Researcher: A histidine sits just past the end of a strand in the binding site of our target, a STAS/SEC14 domain-containing protein from Hymenobacter.

The target sequence is: MLLSATQFSTGGTCAIHYEESAQWLHATWSGWIGHEEALQGAAGYLDQVEAHPSAFLLNNNLALRGPWFNSVDWLRHAWLPQAQRLGLRYIAHVVQADKGSDILSLTQAERMNGLLELQLFHDLAEAQDWLRSCQQQPSTPSGAASLTCRQDS

The starting nanobody is: QVQLVESGGGLVQAGGSLKVSCAASGRTFSTLIMAWFRQAPGKEREFVSGINRDGDTFYADSVKGRFTISRDNTKNTVSLQMDSLKPEDTAVYYCAAIEMRYLSPSYVRPKFYWGQGTQVTVSS

A model of the two together, with the target as the first chain:
Amino acid sequence: MLLSATQFSTGGTCAIHYEESAQWLHATWSGWIGHEEALQGAAGYLDQVEAHPSAFLLNNNLALRGPWFNSVDWLRHAWLPQAQRLGLRYIAHVVQADKGSDILSLTQAERMNGLLELQLFHDLAEAQDWLRSCQQQPSTPSGAASLTCRQDS
Amino acid sequence: QVQLVESGGGLVQAGGSLKVSCAASGRTFSTLIMAWFRQAPGKEREFVSGINRDGDTFYADSVKGRFTISRDNTKNTVSLQMDSLKPEDTAVYYCAAIEMRYLSPSYVRPKFYWGQGTQVTVSS
Repeated sequence: MLLSATQFSTGGTCAIHYEESAQWLHATWSGWIGHEEALQGAAGYLDQVEAHPSAFLLNNNLALRGPWFNSVDWLRHAWLPQAQRLGLRYIAHVVQADKGSDILSLTQAERMNGLLELQLFHDLAEAQDWLRSCQQQPSTPSGAASLTCRQDS
Repeated sequence: QVQLVESGGGLVQAGGSLKVSCAASGRTFSTLIMAWFRQAPGKEREFVSGINRDGDTFYADSVKGRFTISRDNTKNTVSLQMDSLKPEDTAVYYCAAIEMRYLSPSYVRPKFYWGQGTQVTVSS
């Protein structure tokens, strides 16, 4: 279910879906996204998760161009506390392999380590598998077929 | 282990140019994503420019067209040529290296290495 779609004057887009069967929000970024556009999309997520609560966010940067955020400070100190208060616990970031346009996503993972479960992927299907494993938690005696939410590091 | 040492900072007048450089020590420089960040007093550290292992370059909007990042894998250096400098470019500039560590083919845990920074001051 599409919750919002923003086309920025710069030509970039941010679309937020609620995946009803998966029960997570899916944010998709496309085209040129600078800091101002990134702030608007991240704030838009807060509005959507308030209306459609989920502990899980799939953030998809595969079509992202441009630097996105300039720094992680606002995300860590302003956005994250609000998102956590609204119930967010798990983020799967799908980032482009070896692309500088996602350098700040890499920095975000480093700076938010220990504050919430954030994991980086190059592949959408693996990110989805990880989020599903977080929802199901290993409750089977065999422990088979699921990646754990938590990875040794 | 990767160690990073920046150089080339200094005082320059608005409209001027300056080049900062970062020397990396370590065997894996060609496999690292390299970047420049900056931090002005009282502000958060912000992304300036990046260059991936294939040489593709990326810039924050505020510096695009004025700054040029380059890397030399033979000398293990990354450089940032800064032209048309403005007072708002005044900051400590930090070199960063990002080692992409994989838990599976697409499951990534990056490790960041940071230099100590070099001061760039642009006077009006």

Modeller: Every structure and binding outcome here is computed, a plausible guess rather than a measurement. Numbering is sequential along each chain, not by an antibody scheme, and edited residues always belong to the binder.

Researcher: Take S104T and R109Y in CDR3. S104 hydrogen-bonds to target E126, and R109 to target Q119. How would this mutant fare against the start?

Modeller: Likely worse, so the start stays. The mutant cannot be placed confidently on the target. Either edit may disturb a hydrogen bond.

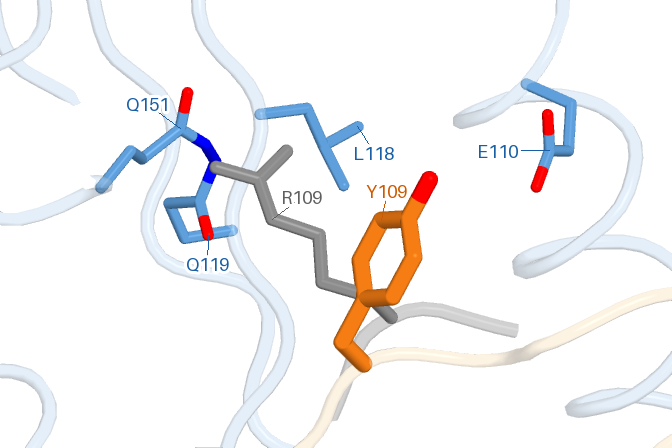
R109Y near target E110, L118 and Q119, with the old side chain gray, the new one orange and target residues blue. The close-ups each come from a single predicted structure, whose polar contacts are dashed; the discussion ignores those that don't recur across predictions.

Researcher: F112 in CDR3 rests against target L106, T107 and E110. How does F112W look for binding?

Modeller: Promising: predicted binding improves, and the edit is kept. Tryptophan touches the same residues, perhaps covering them more fully with its larger ring, although binder Y107 loses contact with target Q151.

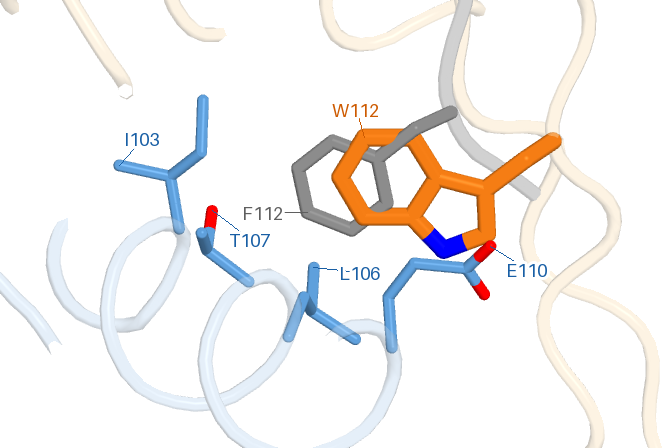
F112W beside target I103, L106, T107 and E110.

Researcher: F58 in CDR2 touches target G100 and I103, while S106 in CDR3 pairs backbones with target H122. Is F58Y with S106V an improvement or a regression?

Modeller: A predicted regression from the best design so far, with no reliable placement. Branched valine may hinder the backbone pairing, but its effect cannot be separated from the tyrosine's.

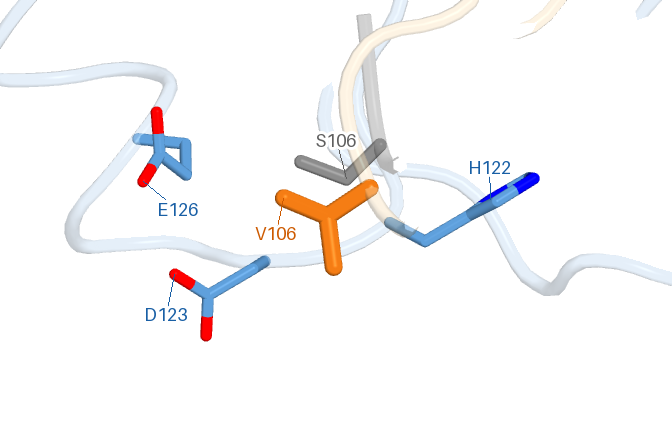
S106V near target H122, D123 and E126.

Researcher: V108 in CDR3 pairs backbones with target L120 and also touches F121 and H122. W112 lies on target L106, T107 and E110. Does V108W with W112E push affinity up or down?

Modeller: Far down in the prediction, and the binding geometry is uncertain. Tryptophan may crowd the target strand, while glutamate gives up an aromatic surface.

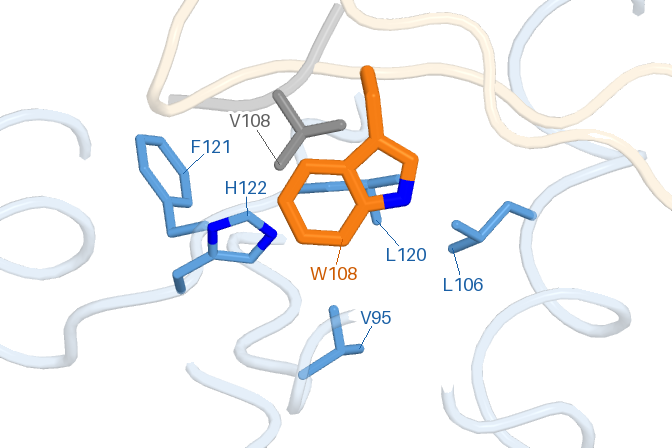
V108W among target V95, L106, L120, F121 and H122.

Researcher: F58E puts an acid where the ring meets target G100 and I103. Would skipping it mean missing a better binder?

Modeller: No, modelled binding declines. E58 lies against target I103 and L104, hydrophobic neighbours that probably offer its charge little compensation.

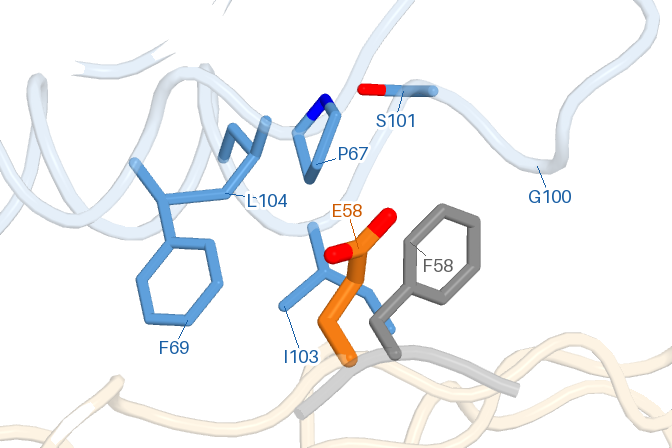
F58E near target G100, S101, I103 and L104.

Researcher: Y102 in CDR3 leans on target H122 and hydrogen-bonds to it. How would Y102Q fare?

Modeller: It is predicted to bind far worse, with no dependable pose. Glutamine can form hydrogen bonds, but presumably cannot replace the ring's reach and flat face.

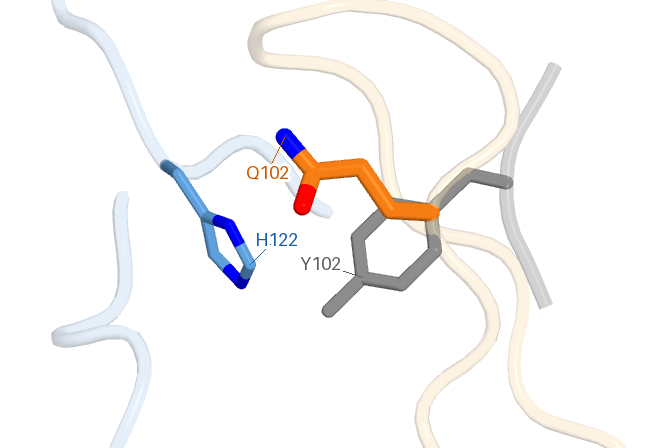
Y102Q beside target H122.

Researcher: How does V108D look, replacing the valine that lies along target L120, F121 and H122?

Modeller: Poor; computed binding deteriorates sharply, and the pose is unresolved. Burying a charge beside leucine and phenylalanine is probably costly.

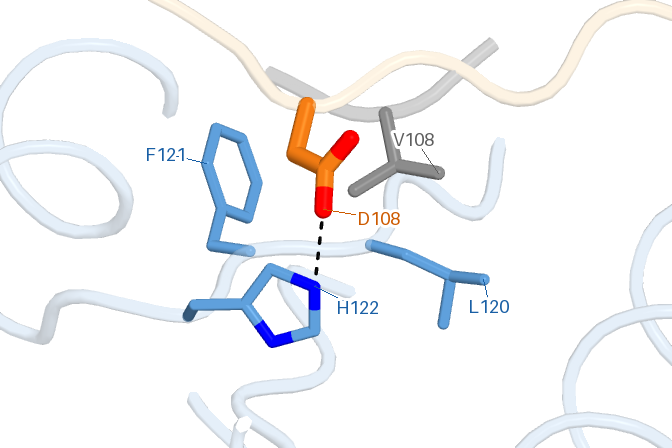
V108D against target L120, F121 and H122.

Researcher: In CDR3, M100 touches target L106, while Y107 hydrogen-bonds to target Q119 and touches F121 and W130. Is M100W with Y107H an improvement or a regression?

Modeller: A predicted improvement, so both join F112W. W100 contacts target V95 and H122 and hydrogen-bonds to the A97 backbone. H107 retains target Q119 and F121 and adds a backbone hydrogen bond to E126. The binder shifts, bringing its framework residues E44 and F47 against target D73 and N70, while its I33 and F58 leave target I103. The added hydrogen bonds may help, but neither edit can take sole credit.

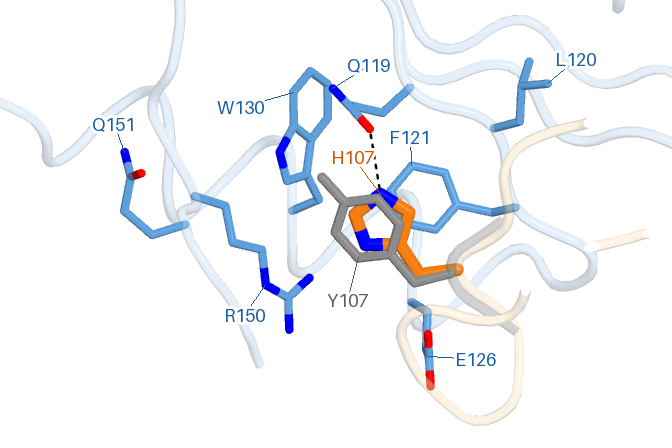
Y107H near target Q119, F121, E126 and W130.

Researcher: G50 in CDR2 has no stable contact. S106 now hydrogen-bonds to target D123 and E126, besides pairing with H122. Does G50S with S106D move affinity up or down?

Modeller: Steeply down, by prediction, with no trustworthy placement. Those target acids would plausibly repel aspartate, though G50S may contribute.

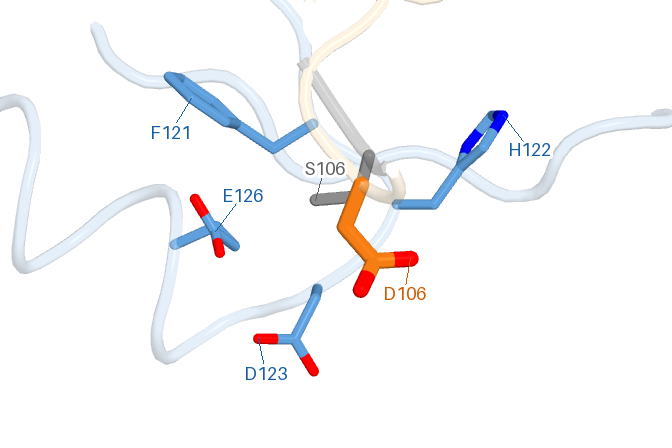
S106D near target H122, D123 and E126.

Researcher: Were the binder to carry Y102M, replacing the tyrosine bonded to target H122, how would it compare with the best design so far?

Modeller: Likely far worse, and no clear pose emerges. Flexible methionine lacks both ring and hydroxyl, which may explain it.

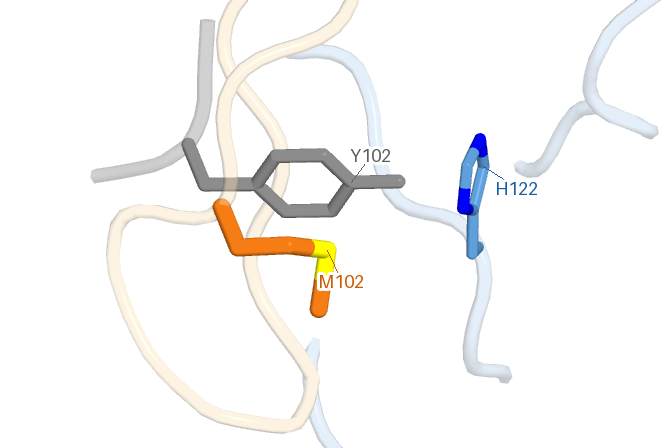
Y102M beside target H122.

Researcher: And how does Y102L look at that same contact with target H122?

Modeller: Poor; expected binding falls greatly, again without a settled pose. Hydrophobic bulk alone seems no substitute for tyrosine.

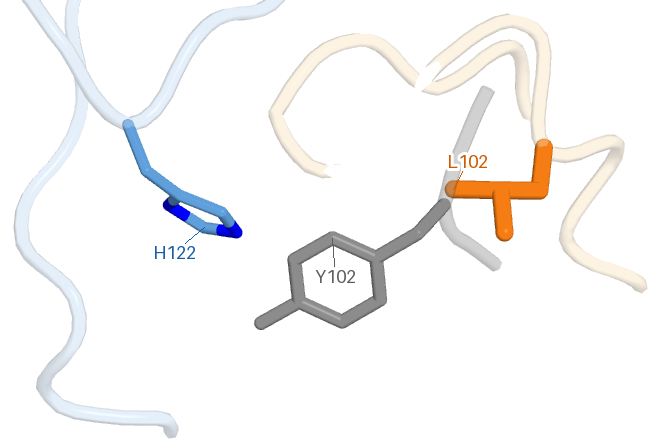
Y102L beside target H122.

Researcher: Y59 in CDR2 only grazes target P67. Is Y59W a step forward or back?

Modeller: Forward, according to the prediction, and it is kept. W59 reaches target W32, probably making a useful aromatic contact from a nearly idle position. Binder R53 and S106 also gain hydrogen bonds to target A97 and E126, respectively.

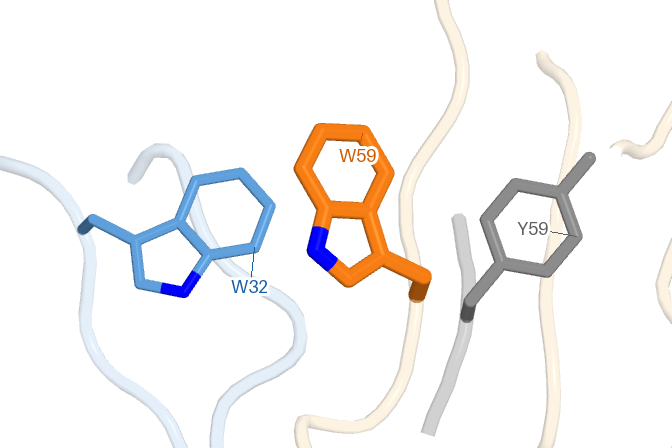
Y59W beside target W32.

Researcher: W100 touches target V95, I103 and H122 and hydrogen-bonds to the A97 backbone. Does W100F raise or lower affinity?

Modeller: It lowers predicted affinity greatly. F100 touches target A97, L106 and H122, but the hydrogen bond is gone, and binder F47 no longer nestles against target N70. Tryptophan's ring NH and larger size probably both matter.

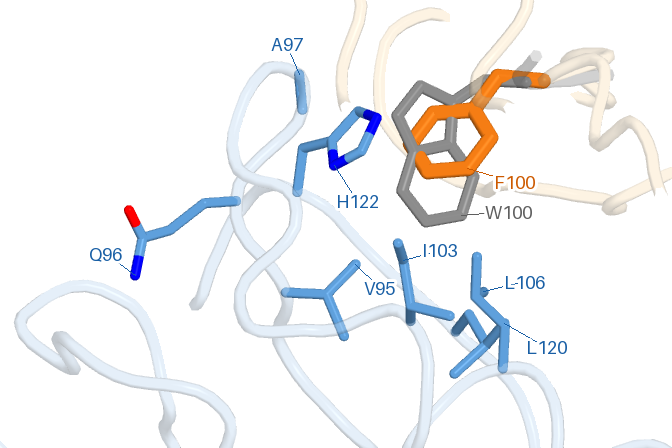
W100F among target V95, A97, I103, L106 and H122.

Researcher: P110 in CDR3 sits against target T107 and L120. Would passing over P110I cost us a better binder?

Modeller: No, computed binding is much weaker. I110 retains only target L120, and binder W59 and F47 lose target W32 and P67. Proline's rigidity may hold the loop in a shape that seats the wider interface.

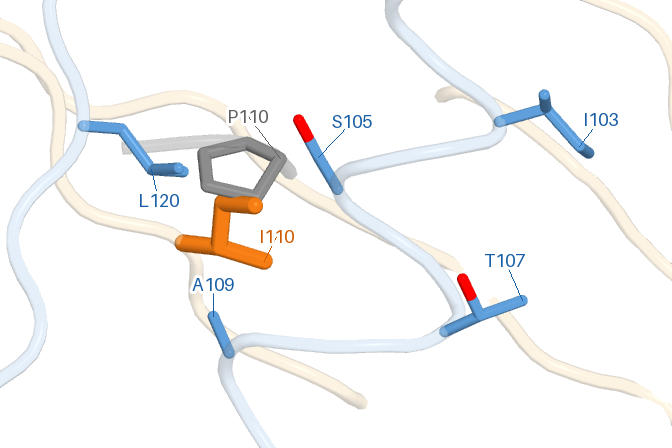
P110I near target S105, T107 and L120.

Researcher: S106 bonds with target H122, D123 and E126, and W112 now touches target L104. How would S106G with W112Y fare?

Modeller: Likely far worse. G106 keeps only the backbone pairing with target H122, and Y112 touches target L106. Losing serine's bonds to the acids is a plausible cause, though the smaller ring may share the blame.

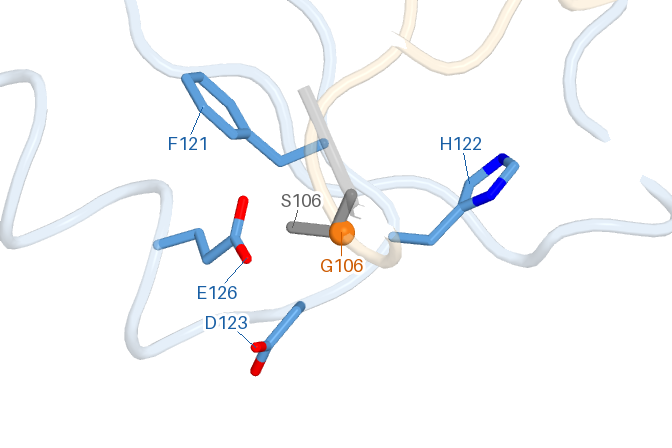
S106G near target H122, D123 and E126.

Researcher: In the best design so far, F58 just brushes target W32, R65 and K99. How does F58E look here?

Modeller: Promising: modelled binding improves, and the edit is kept. E58 forms a salt bridge with target K99 and hydrogen-bonds to target S101 and the G66 backbone. Before the binder shifted, this same edit met hydrophobic residues. Having polar partners probably explains the reversal.

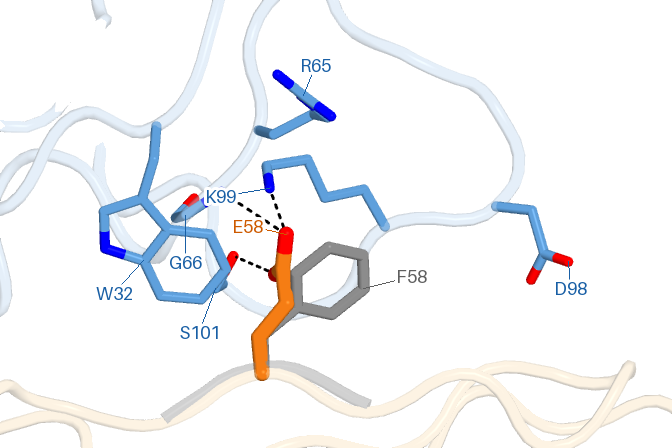
F58E near target R65, G66, K99 and S101.

Researcher: Which design comes out best overall?

Modeller: The one carrying F58E, Y59W, M100W, Y107H and F112W. It is predicted to bind far better than the start, with a confidently modelled interface.

Its sequence is: QVQLVESGGGLVQAGGSLKVSCAASGRTFSTLIMAWFRQAPGKEREFVSGINRDGDTEWADSVKGRFTISRDNTKNTVSLQMDSLKPEDTAVYYCAAIEWRYLSPSHVRPKWYWGQGTQVTVSS

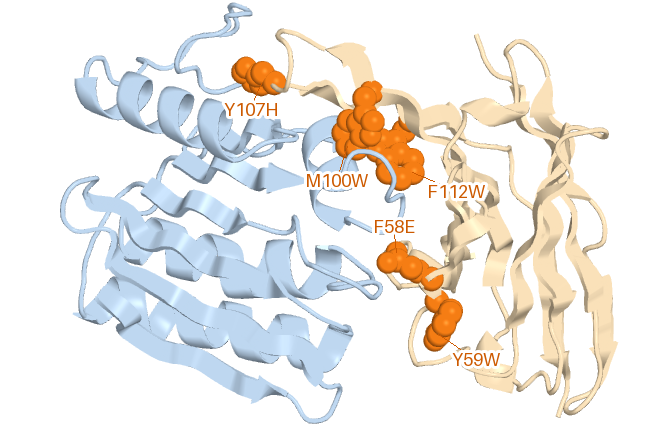
The whole final complex, with the target pale blue, the binder pale orange and the side chains that differ from the start as orange spheres.

Researcher: So what does this target want from a binder?

Modeller: The predictions favor a CDR3 running along target Q119 to H122, paired through the backbones of binder S106 and V108. Serine suits position 106 beside the target's acids, and a compact hydrophobic side chain suits 108. Around target H122, they favor binder Y102 and W100, aromatics that also form hydrogen bonds. Binder H107 fits too, though it is only assessed together with M100W. Proline at binder 110 and tryptophan at 112 cover the neighbouring target helix.

In CDR2, they favor W59 against target W32, and glutamate at 58 provided the pose offers partners such as target K99. They disfavor replacing binder Y102 with glutamine, methionine or leucine, W100 with phenylalanine, or P110 with isoleucine. They also argue against acids facing hydrophobic patches and, on the weaker evidence of paired edits, against bulk at binder 108 or replacing binder S106.